Mutations in a minibinder against a Polynucleobacter helix-turn-helix protein

The target was a helix-turn-helix domain-containing protein from an unclassified Polynucleobacter, and the sequence used may be one domain of it.

Target sequence: MTIPPNNQTIQNLPVLVRLGGQITARRKALKIRAQSCAGAAGISRVTLHRIERGESTVNMGAYLQVCEVLDLHLGLVPLGNQGIEECAKQIAGPDTPHLRIKDYPQLKTLAWQLDEEGYLTDAEAISIYERNKRFLDLEHLENHERELMQRLTINRGMEQLFV

Starting binder, 74 residues: SLEEILKEVDIESEIQYEILDFLEKELKKAKHSSSETRIRLKELIKRTYFIAGILDNIMKDLDKMIEEEKKRQQ

This is the structural model for those sequences.
């Protein structure tokens, strides 16, 4: 399997924008001046501005330092009912965008709002399949898509959607 | 008081960062505009960062003065 080359560097992600907003909201709730927060985190006021905007070009260490100053913890939250199955997912490796939507006919139909040339992570594909399970046409599921869904079930903890 | 001055300078600094947000959005919108327009927006951004830096330095100086004043009163 070949991982598609659609992300060569870290880029602005919606999750970083949300994190930046949460940092701003926390700082203001604590009534801490931005200059004081930046000083306590060992960064410039300009770097704090970029963090609060969610810029991906700021290193992760700076985000972590600001969160520590503000008594915030960053962590990973498992998806769905996947507690014990998380060990198997860790063996499967990191979850990067690699599933081209147009290669999987039922996924393409369920993800009609997305560009079919786009790529999904395993987690994103799971979310689409699980949310739309009543629209799956299991009798016409192509073999390569069946293999994908089996891998997602076994290795990534997707709920069993087919017999 | 020095604390009141610090509060006012902090307000002015926050305004500069809001202006930076606006100018950076305008630069992104102008990516197909003339080279002159994009160069002028970049210069305005640079000037606004410079002003923000001055205000940030003034706040650092005010913090030091406030701390020194507290020590003299002991």
């Amino acid at each position: 399997m070949t991982i598609p080359p659609n992300n060569q560097t870290i880029q602005n992600l919606p999750v970083l924008v949300r994190l930046g907003g949460q940092i701003t909201a926390r700082r203001k709730a604590l009534k801490i001046r931005a200059q004081s927060c930046a000083g306590a985190a060992g960064i410039s006021r300009v770097t704090l501005h970029r963090i609060e905007r969610g810029e991906s070009t700021v290193n992760m260490g700076a985000y972590l330092q600001v969160c520590e100053v503000l008594d915030l913890h960053l962590g990973l939250v498992p998806l769905g009912n996947q507690g014990i199955e998380e060990c198997a997912k860790q063996i499967a490796g990191p979850d990067t965008p690699h599933l081209r939507i147009k290669d999987y006919p039922q996924l393409k139909t369920l993800a009609w709002q997305l560009d079919e040339e786009g790529y999904l992570t395993d987690a994103e594909a799971i979310s689409i399949y699980e949310r739309n399970k009543r629209f799956l046409d299991l009798e016409h599921l192509e073999n390569h898509e069946r293999e994908l869904m089996q891998r997602l079930t076994i290795n990534r903890g997707m709920e069993q959607l087919f017999v | 008081s020095l604390e009141e001055i610090l509060k006012e300078v902090d307000i002015e600094s926050e305004i500069q960062y809001e202006i930076l947000d606006f100018l950076e959005k305008e630069l992104k919108k102008a990516k197909h505009s003339s080279s002159e327009t994009r160069i002028r927006l970049k210069e305005l951004i640079k000037r606004t960062y410079f002003i923000a830096g001055i205000l940030d330095n003034i706040m650092k100086d005010l913090d030091k003065m406030i701390e020194e004043e507290k020590k003299r009163q002991q």

The site comprised target R33, in a loop, and the helical residues Q35, R45, V46, H49 and R53, with E55 nearby. All structures and binding effects here are model predictions, and experiments might show otherwise.

On the binder's first helix, L6 and D10 lay against target R33, and Y17 covered target R45, V46 and H49. Binder E14 formed a salt bridge with target R45, as did D21 and E24 with target R53. On the second helix, Y49 met target V46, D56 and M59 met target Q35, and D63 paired with target R33. Each design was made from, and compared with, the incumbent, the leading binder at that point.

(1) Under E12Q+M59E, predicted affinity moved sharply upward. On the second helix, M59 had rested against target Q35; E59 kept that contact and added a salt bridge with target R33. Position 12 had no steady contact either way. Elsewhere, binder E14 gained a salt bridge with target R27, and E24 a hydrogen bond to target H49. The new charge pair plausibly helped, though its share was not isolated. This design became the incumbent.

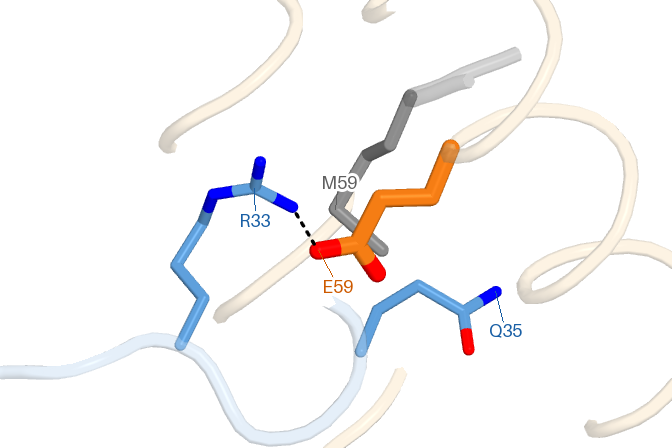
M59E beside target R33 and Q35, with the old side chain gray, the new one orange and target residues blue. Dashes in these pictures mark polar contacts in a single prediction; only those that persist from model to model count as bonds in the text.

(2) Introduced into the second helix, I39R+D63E gave a predicted affinity that was severely compromised. E63 preserved the salt bridge with target R33 and added a hydrogen bond to target S36, while position 39 stayed out of steady contact. The contacts did not explain the loss.

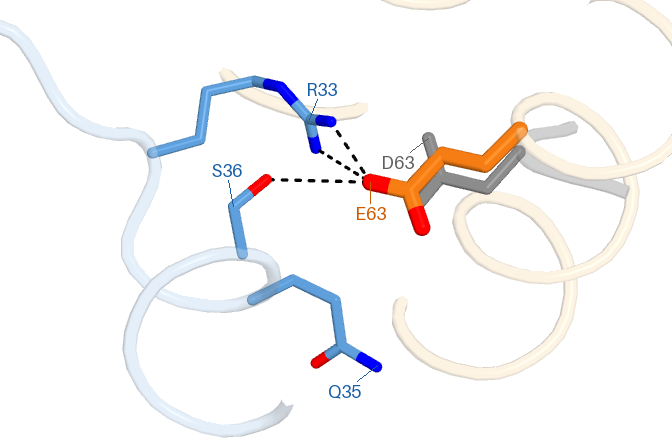
D63E with target R33, Q35 and S36.

(3) There was reason to expect that E24L+K31H made binding much weaker. The variant could not be placed reliably on the target. Leucine can supply neither the salt bridge of E24 with target R53 nor its hydrogen bond to target H49. Binder K31, in the loop, had no steady partner, making E24L the likelier cause.

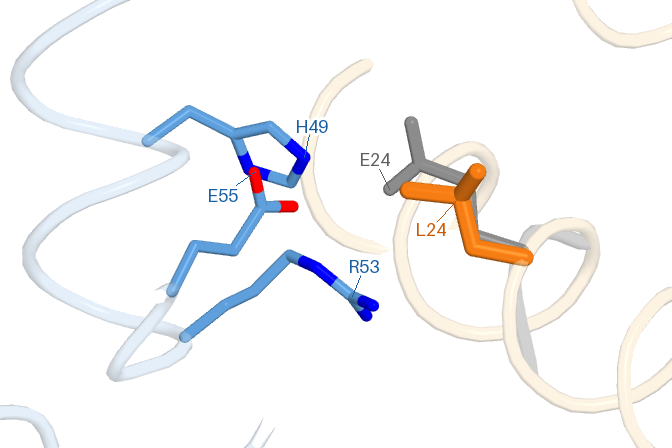
E24L, overlaid on the earlier pose, with target H49, R53 and E55.

(4) All told, the E24Y+Q73N variant was predicted to bind more weakly. Y24 still leaned on target R53, but the salt bridge and the hydrogen bond to target H49 were gone, and the binder shifted. Position 73 had no steady contact. Removing the like charge near target E55 apparently did not make up for the lost polar bonds.

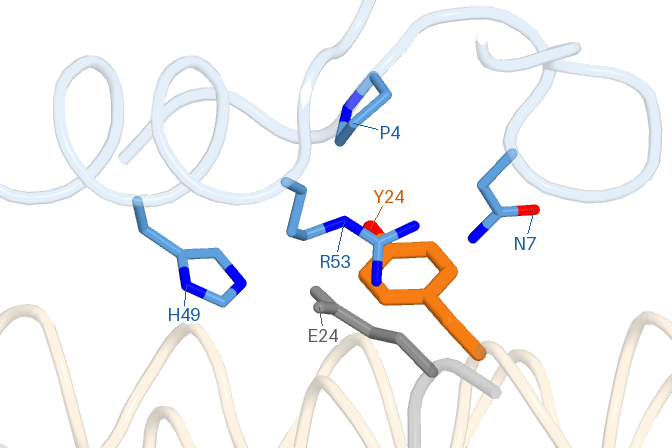
E24Y with target P4, N7, H49 and R53.

(5) With E14Q+Y17M in place, modelled binding fell. Neutral Q14 replaced the salt bridges to target R27 and R45 with a hydrogen bond to R45, while M17 touched the same residues as the tyrosine. Binder D10 and D21 gained bonds to target R45 and H49, respectively, but E24 lost its bonds to target H49 and R53. Either mutation could have been responsible.

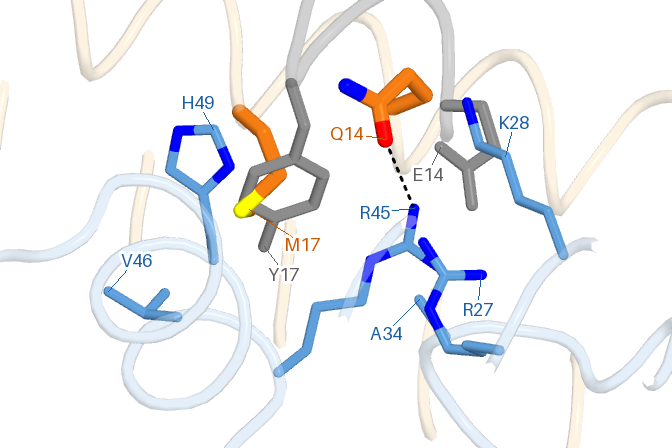
Y17M and E14Q with target R27, K28, A34, R45, V46 and H49.

(6) When D21M+K60R was introduced into the incumbent, predicted binding declined steeply. No dependable arrangement of the complex emerged. Binder D21 had paired with target R53, and K60 had lain against target Q35. A longer, nonpolar side chain may have fitted poorly at 21, although K60R could also have contributed.

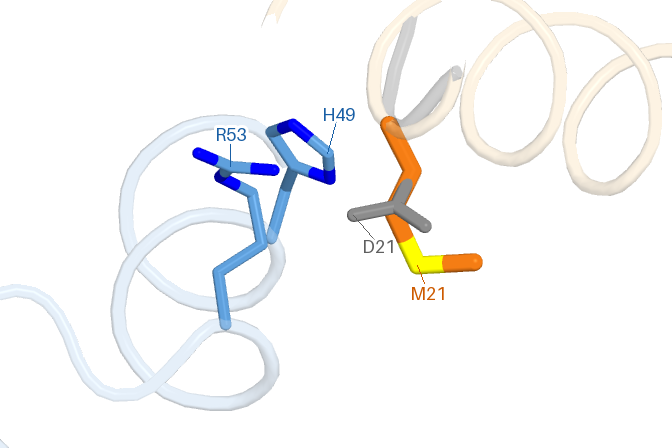
D21M, overlaid on the earlier pose, with target H49 and R53.

(7) Under E24G+Y49D, computed affinity moved far downward. The binder's position became uncertain. Glycine removed the side chain that had engaged target H49 and R53, and it also tends to destabilize helices. Aspartate put a charge where binder Y49 had covered the nonpolar target V46. Both changes were plausible liabilities.

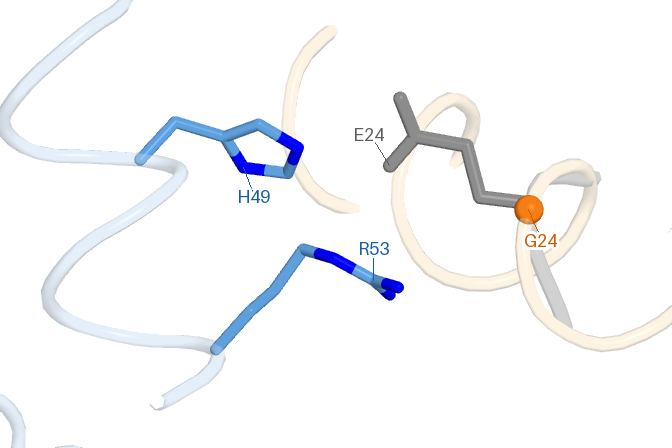
E24G, overlaid on the earlier pose, with target H49 and R53.

(8) Introduced into the binder, Y17M+Y49F gave a predicted affinity that was badly compromised. M17 still met target R45, V46 and H49, and F49 met V46, but the binder moved. Its L20 and D21 gained contacts, while E14 lost target R27 and E24 lost its bonds to target H49 and R53. The same E24 bonds had disappeared in design 5, suggesting that the ring of Y17 helped position the first helix.

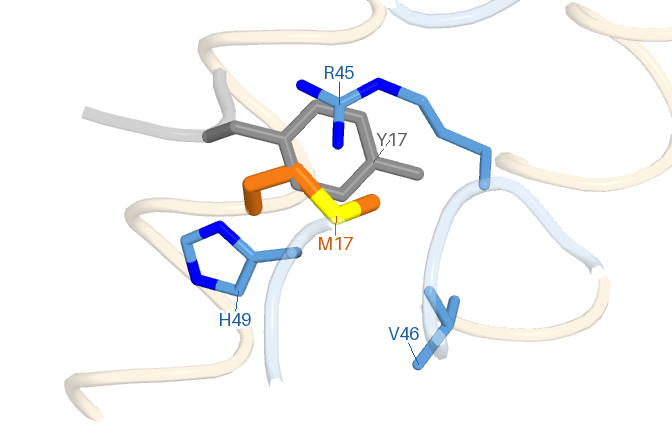
Y17M with target R45, V46 and H49.

(9) There was reason to expect that E14S+E24D made binding far weaker. The model settled on no trustworthy placement. Serine removed the charge that had paired with target R27 and R45. Aspartate kept the charge at 24 but is one carbon shorter, and may have fallen short of target H49 and R53. The two effects could not be separated.

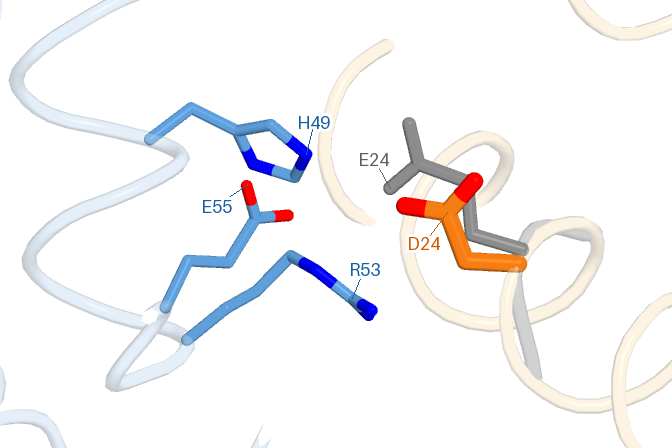
E24D, overlaid on the earlier pose, with target H49, R53 and E55.

(10) All told, the D21S+E59K variant was predicted to bind much more weakly. How it sat on the target was unresolved. Both mutations removed an acid from an arginine partner, target R53 for D21 and target R33 for E59. Lysine also brought a positive charge toward R33, so repulsion may have contributed.

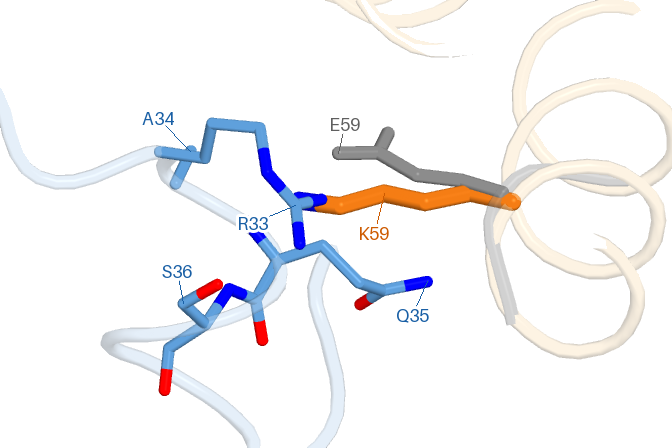
E59K, overlaid on the earlier pose, with target R33, A34, Q35 and S36.

(11) With L6V+D10T in place, predicted binding fell. Both original residues had rested against target R33. T10 still did, but the shorter V6 only grazed it, and binder E14 lost its salt bridge with target R27. Looser packing and less negative charge around R33 were both possible causes.

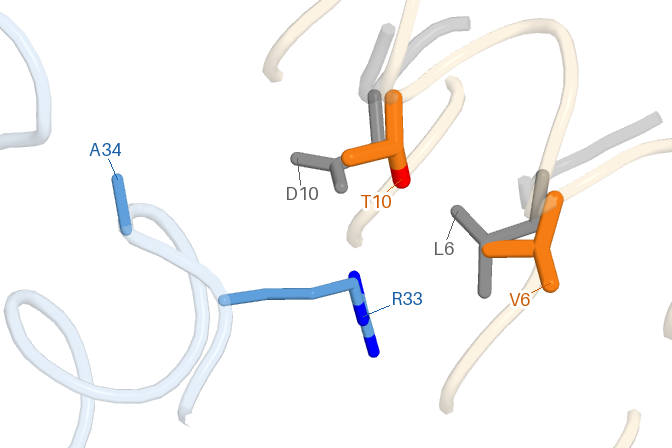
D10T and L6V with target R33 and A34.

(12) When K31R+E67A was introduced into the incumbent, modelled binding held roughly steady. Neither loop position 31 nor position 67 on the second helix had a lasting target contact before or after, consistent with the lack of effect. The mutations were not kept.

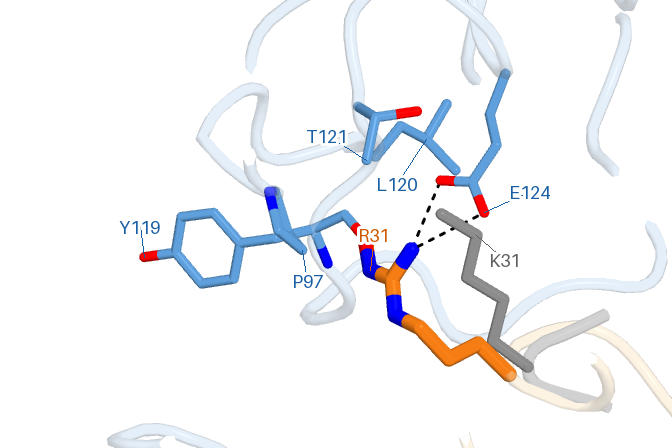
K31R, with the old binder overlaid on the new pose, and target P97, Y119, L120, T121 and E124.

(13) Under E14D+E59L, predicted affinity hardly moved. D14 lost the salt bridges with target R27 and R45, and L59 lost that with target R33, leaving only glancing contacts. Binder D10 now paired with R33, perhaps compensating, and binder Y49 reached target H49. Neither glutamate therefore seemed indispensable, which qualified the reading of design 1. The incumbent was unchanged.

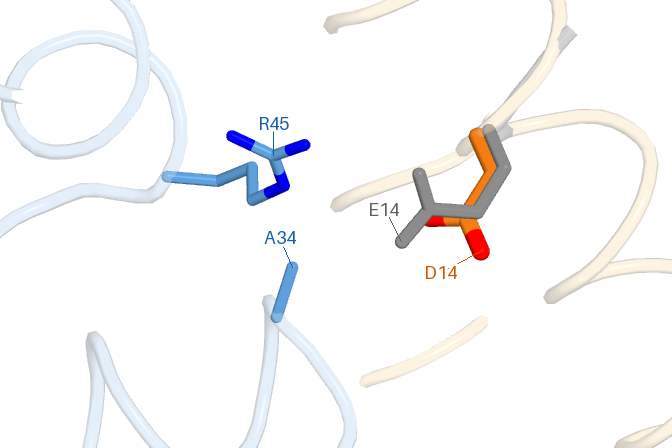
E14D, with the old binder overlaid on the new pose, and target A34 and R45.

(14) Introduced into the first helix, D21T+K28E gave a predicted affinity that was improved. T21 gave up the salt bridge with target R53 and only brushed R53 and H49. Binder position 28, which as lysine had skimmed target N12, now paired with R53, and binder Y49 gained contact with target H49. The charge reversal may have replaced the acid lost at 21, something designs 6 and 10 had lacked. This design became the incumbent.

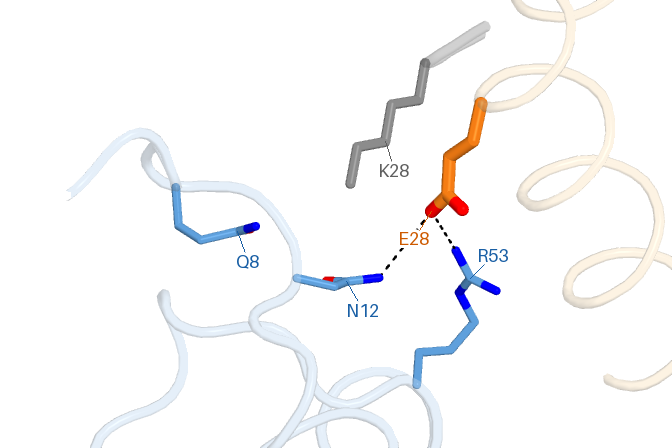
K28E with target Q8, N12 and R53.

(15) There was reason to expect that E18D+K25N made binding stronger. On the first helix, K25 had held a positive charge at the edge of target R53, whereas neutral N25 formed a hydrogen bond to it. D18 lost the faint contact of E18 with target K28. Trading a likely repulsion for a bond was the readier explanation, though K25N was not tried alone. Both mutations entered the incumbent.

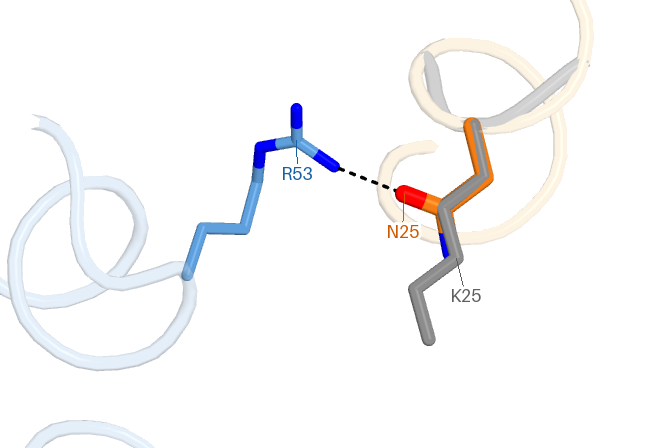
K25N, with the old binder overlaid on the new pose, and target R53.

(16) All told, the D10W+S13Y variant was predicted to bind far more weakly. It found no well-defined position on the target. Binder D10 had lain against target R33, and S13 just within reach of target R45. Large aromatic rings in place of these small residues may have crowded the interface, and an acid near R33 was also lost.

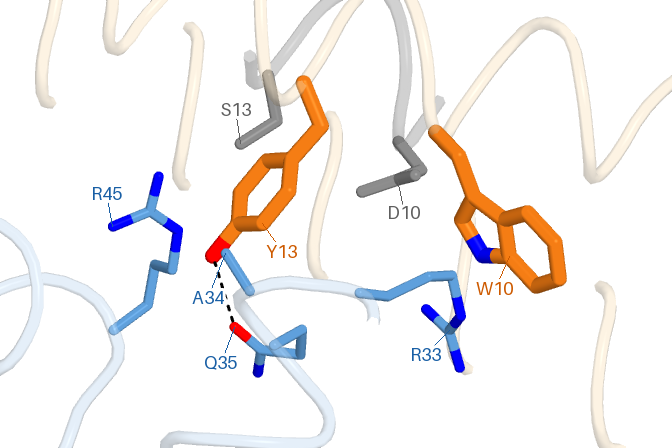
D10W and S13Y with target R33, A34, Q35 and R45.

(17) With E8I+K31P in place, computed binding stayed about level. Neither position engaged the target steadily, although binder D56 lost a backbone hydrogen bond to target Q35. The tolerance of proline at 31, like that of arginine, further implicated E24L in design 3. The mutations were not kept.

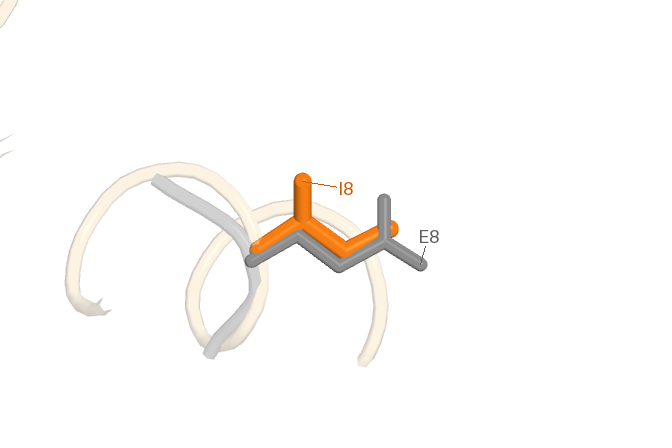
E8I, with no target residue close enough to be drawn.

(18) When Y17D+T21L was introduced into the incumbent, predicted binding declined sharply. D17 exchanged the ring's packing against target R45 for a salt bridge, and the bulkier L21 pressed against target V46, H49, R50 and R53. The binder shifted and formed other polar bonds, but its L6 and D10 left target R33 and its E14 left target R27. The new contacts seemingly came at the expense of the overall fit.

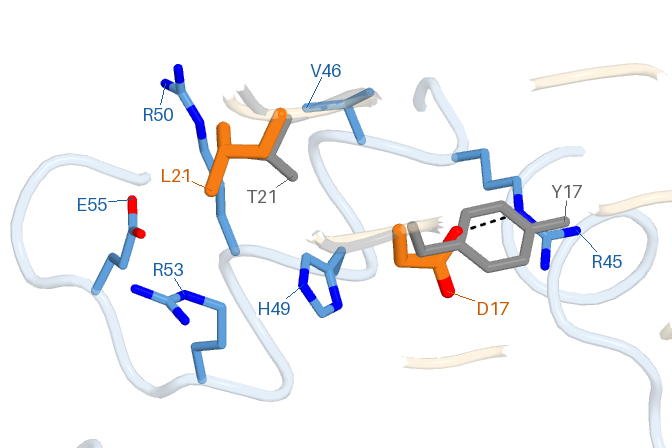
T21L and Y17D, with the old binder overlaid on the new pose, and target R45, V46, H49, R50, R53 and E55.

The best binder overall was design 15, carrying E12Q+E18D+D21T+K25N+K28E+M59E. It was predicted to bind far better than the starting binder, with a confidently modelled interface.

Final sequence: SLEEILKEVDIQSEIQYDILTFLENELEKAKHSSSETRIRLKELIKRTYFIAGILDNIEKDLDKMIEEEKKRQQ

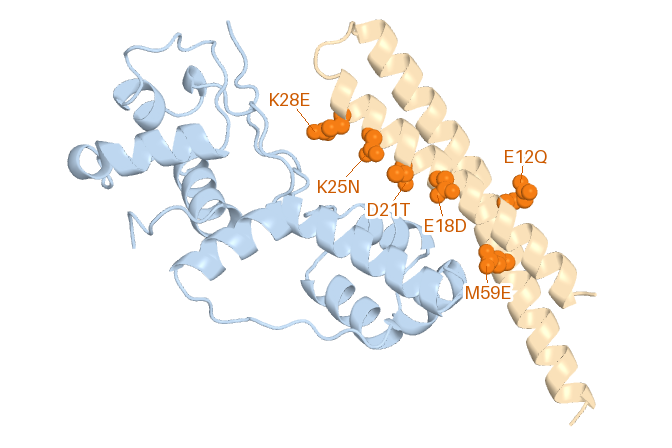
The final complex, with the target pale blue, the binder pale orange and side chains that differ from the start as orange spheres.

The predictions favored acidic and neutral polar side chains facing the target's arginines, around a tyrosine-lined center. Near target H49 and R53, they favored glutamate at binder position 24, where every replacement accompanied a loss. Asparagine at 25 and glutamate at 28 were preferred to lysines, although the E28 salt bridge was not a steady contact in the final complex. Threonine served at 21 alongside E28. In the center, binder Y17 covered target R45 and H49, and binder Y49 covered target V46 and H49; no design replacing either matched the incumbent.

Around target R33, the predictions favored binder L6 and D10 for packing and E59 and D63 for charge pairing, with D56 and K60 against target Q35. An acid at binder position 14 suited target R27 and R45, though aspartate there was tolerated together with leucine at 59. Binder positions 8, 31 and 67 appeared permissive. The predictions disfavored bulky residues at 10, 13 and 21, lysine at 59, and new contacts that displaced the first helix. Because all mutations were made in pairs, each single-position preference remains an inference.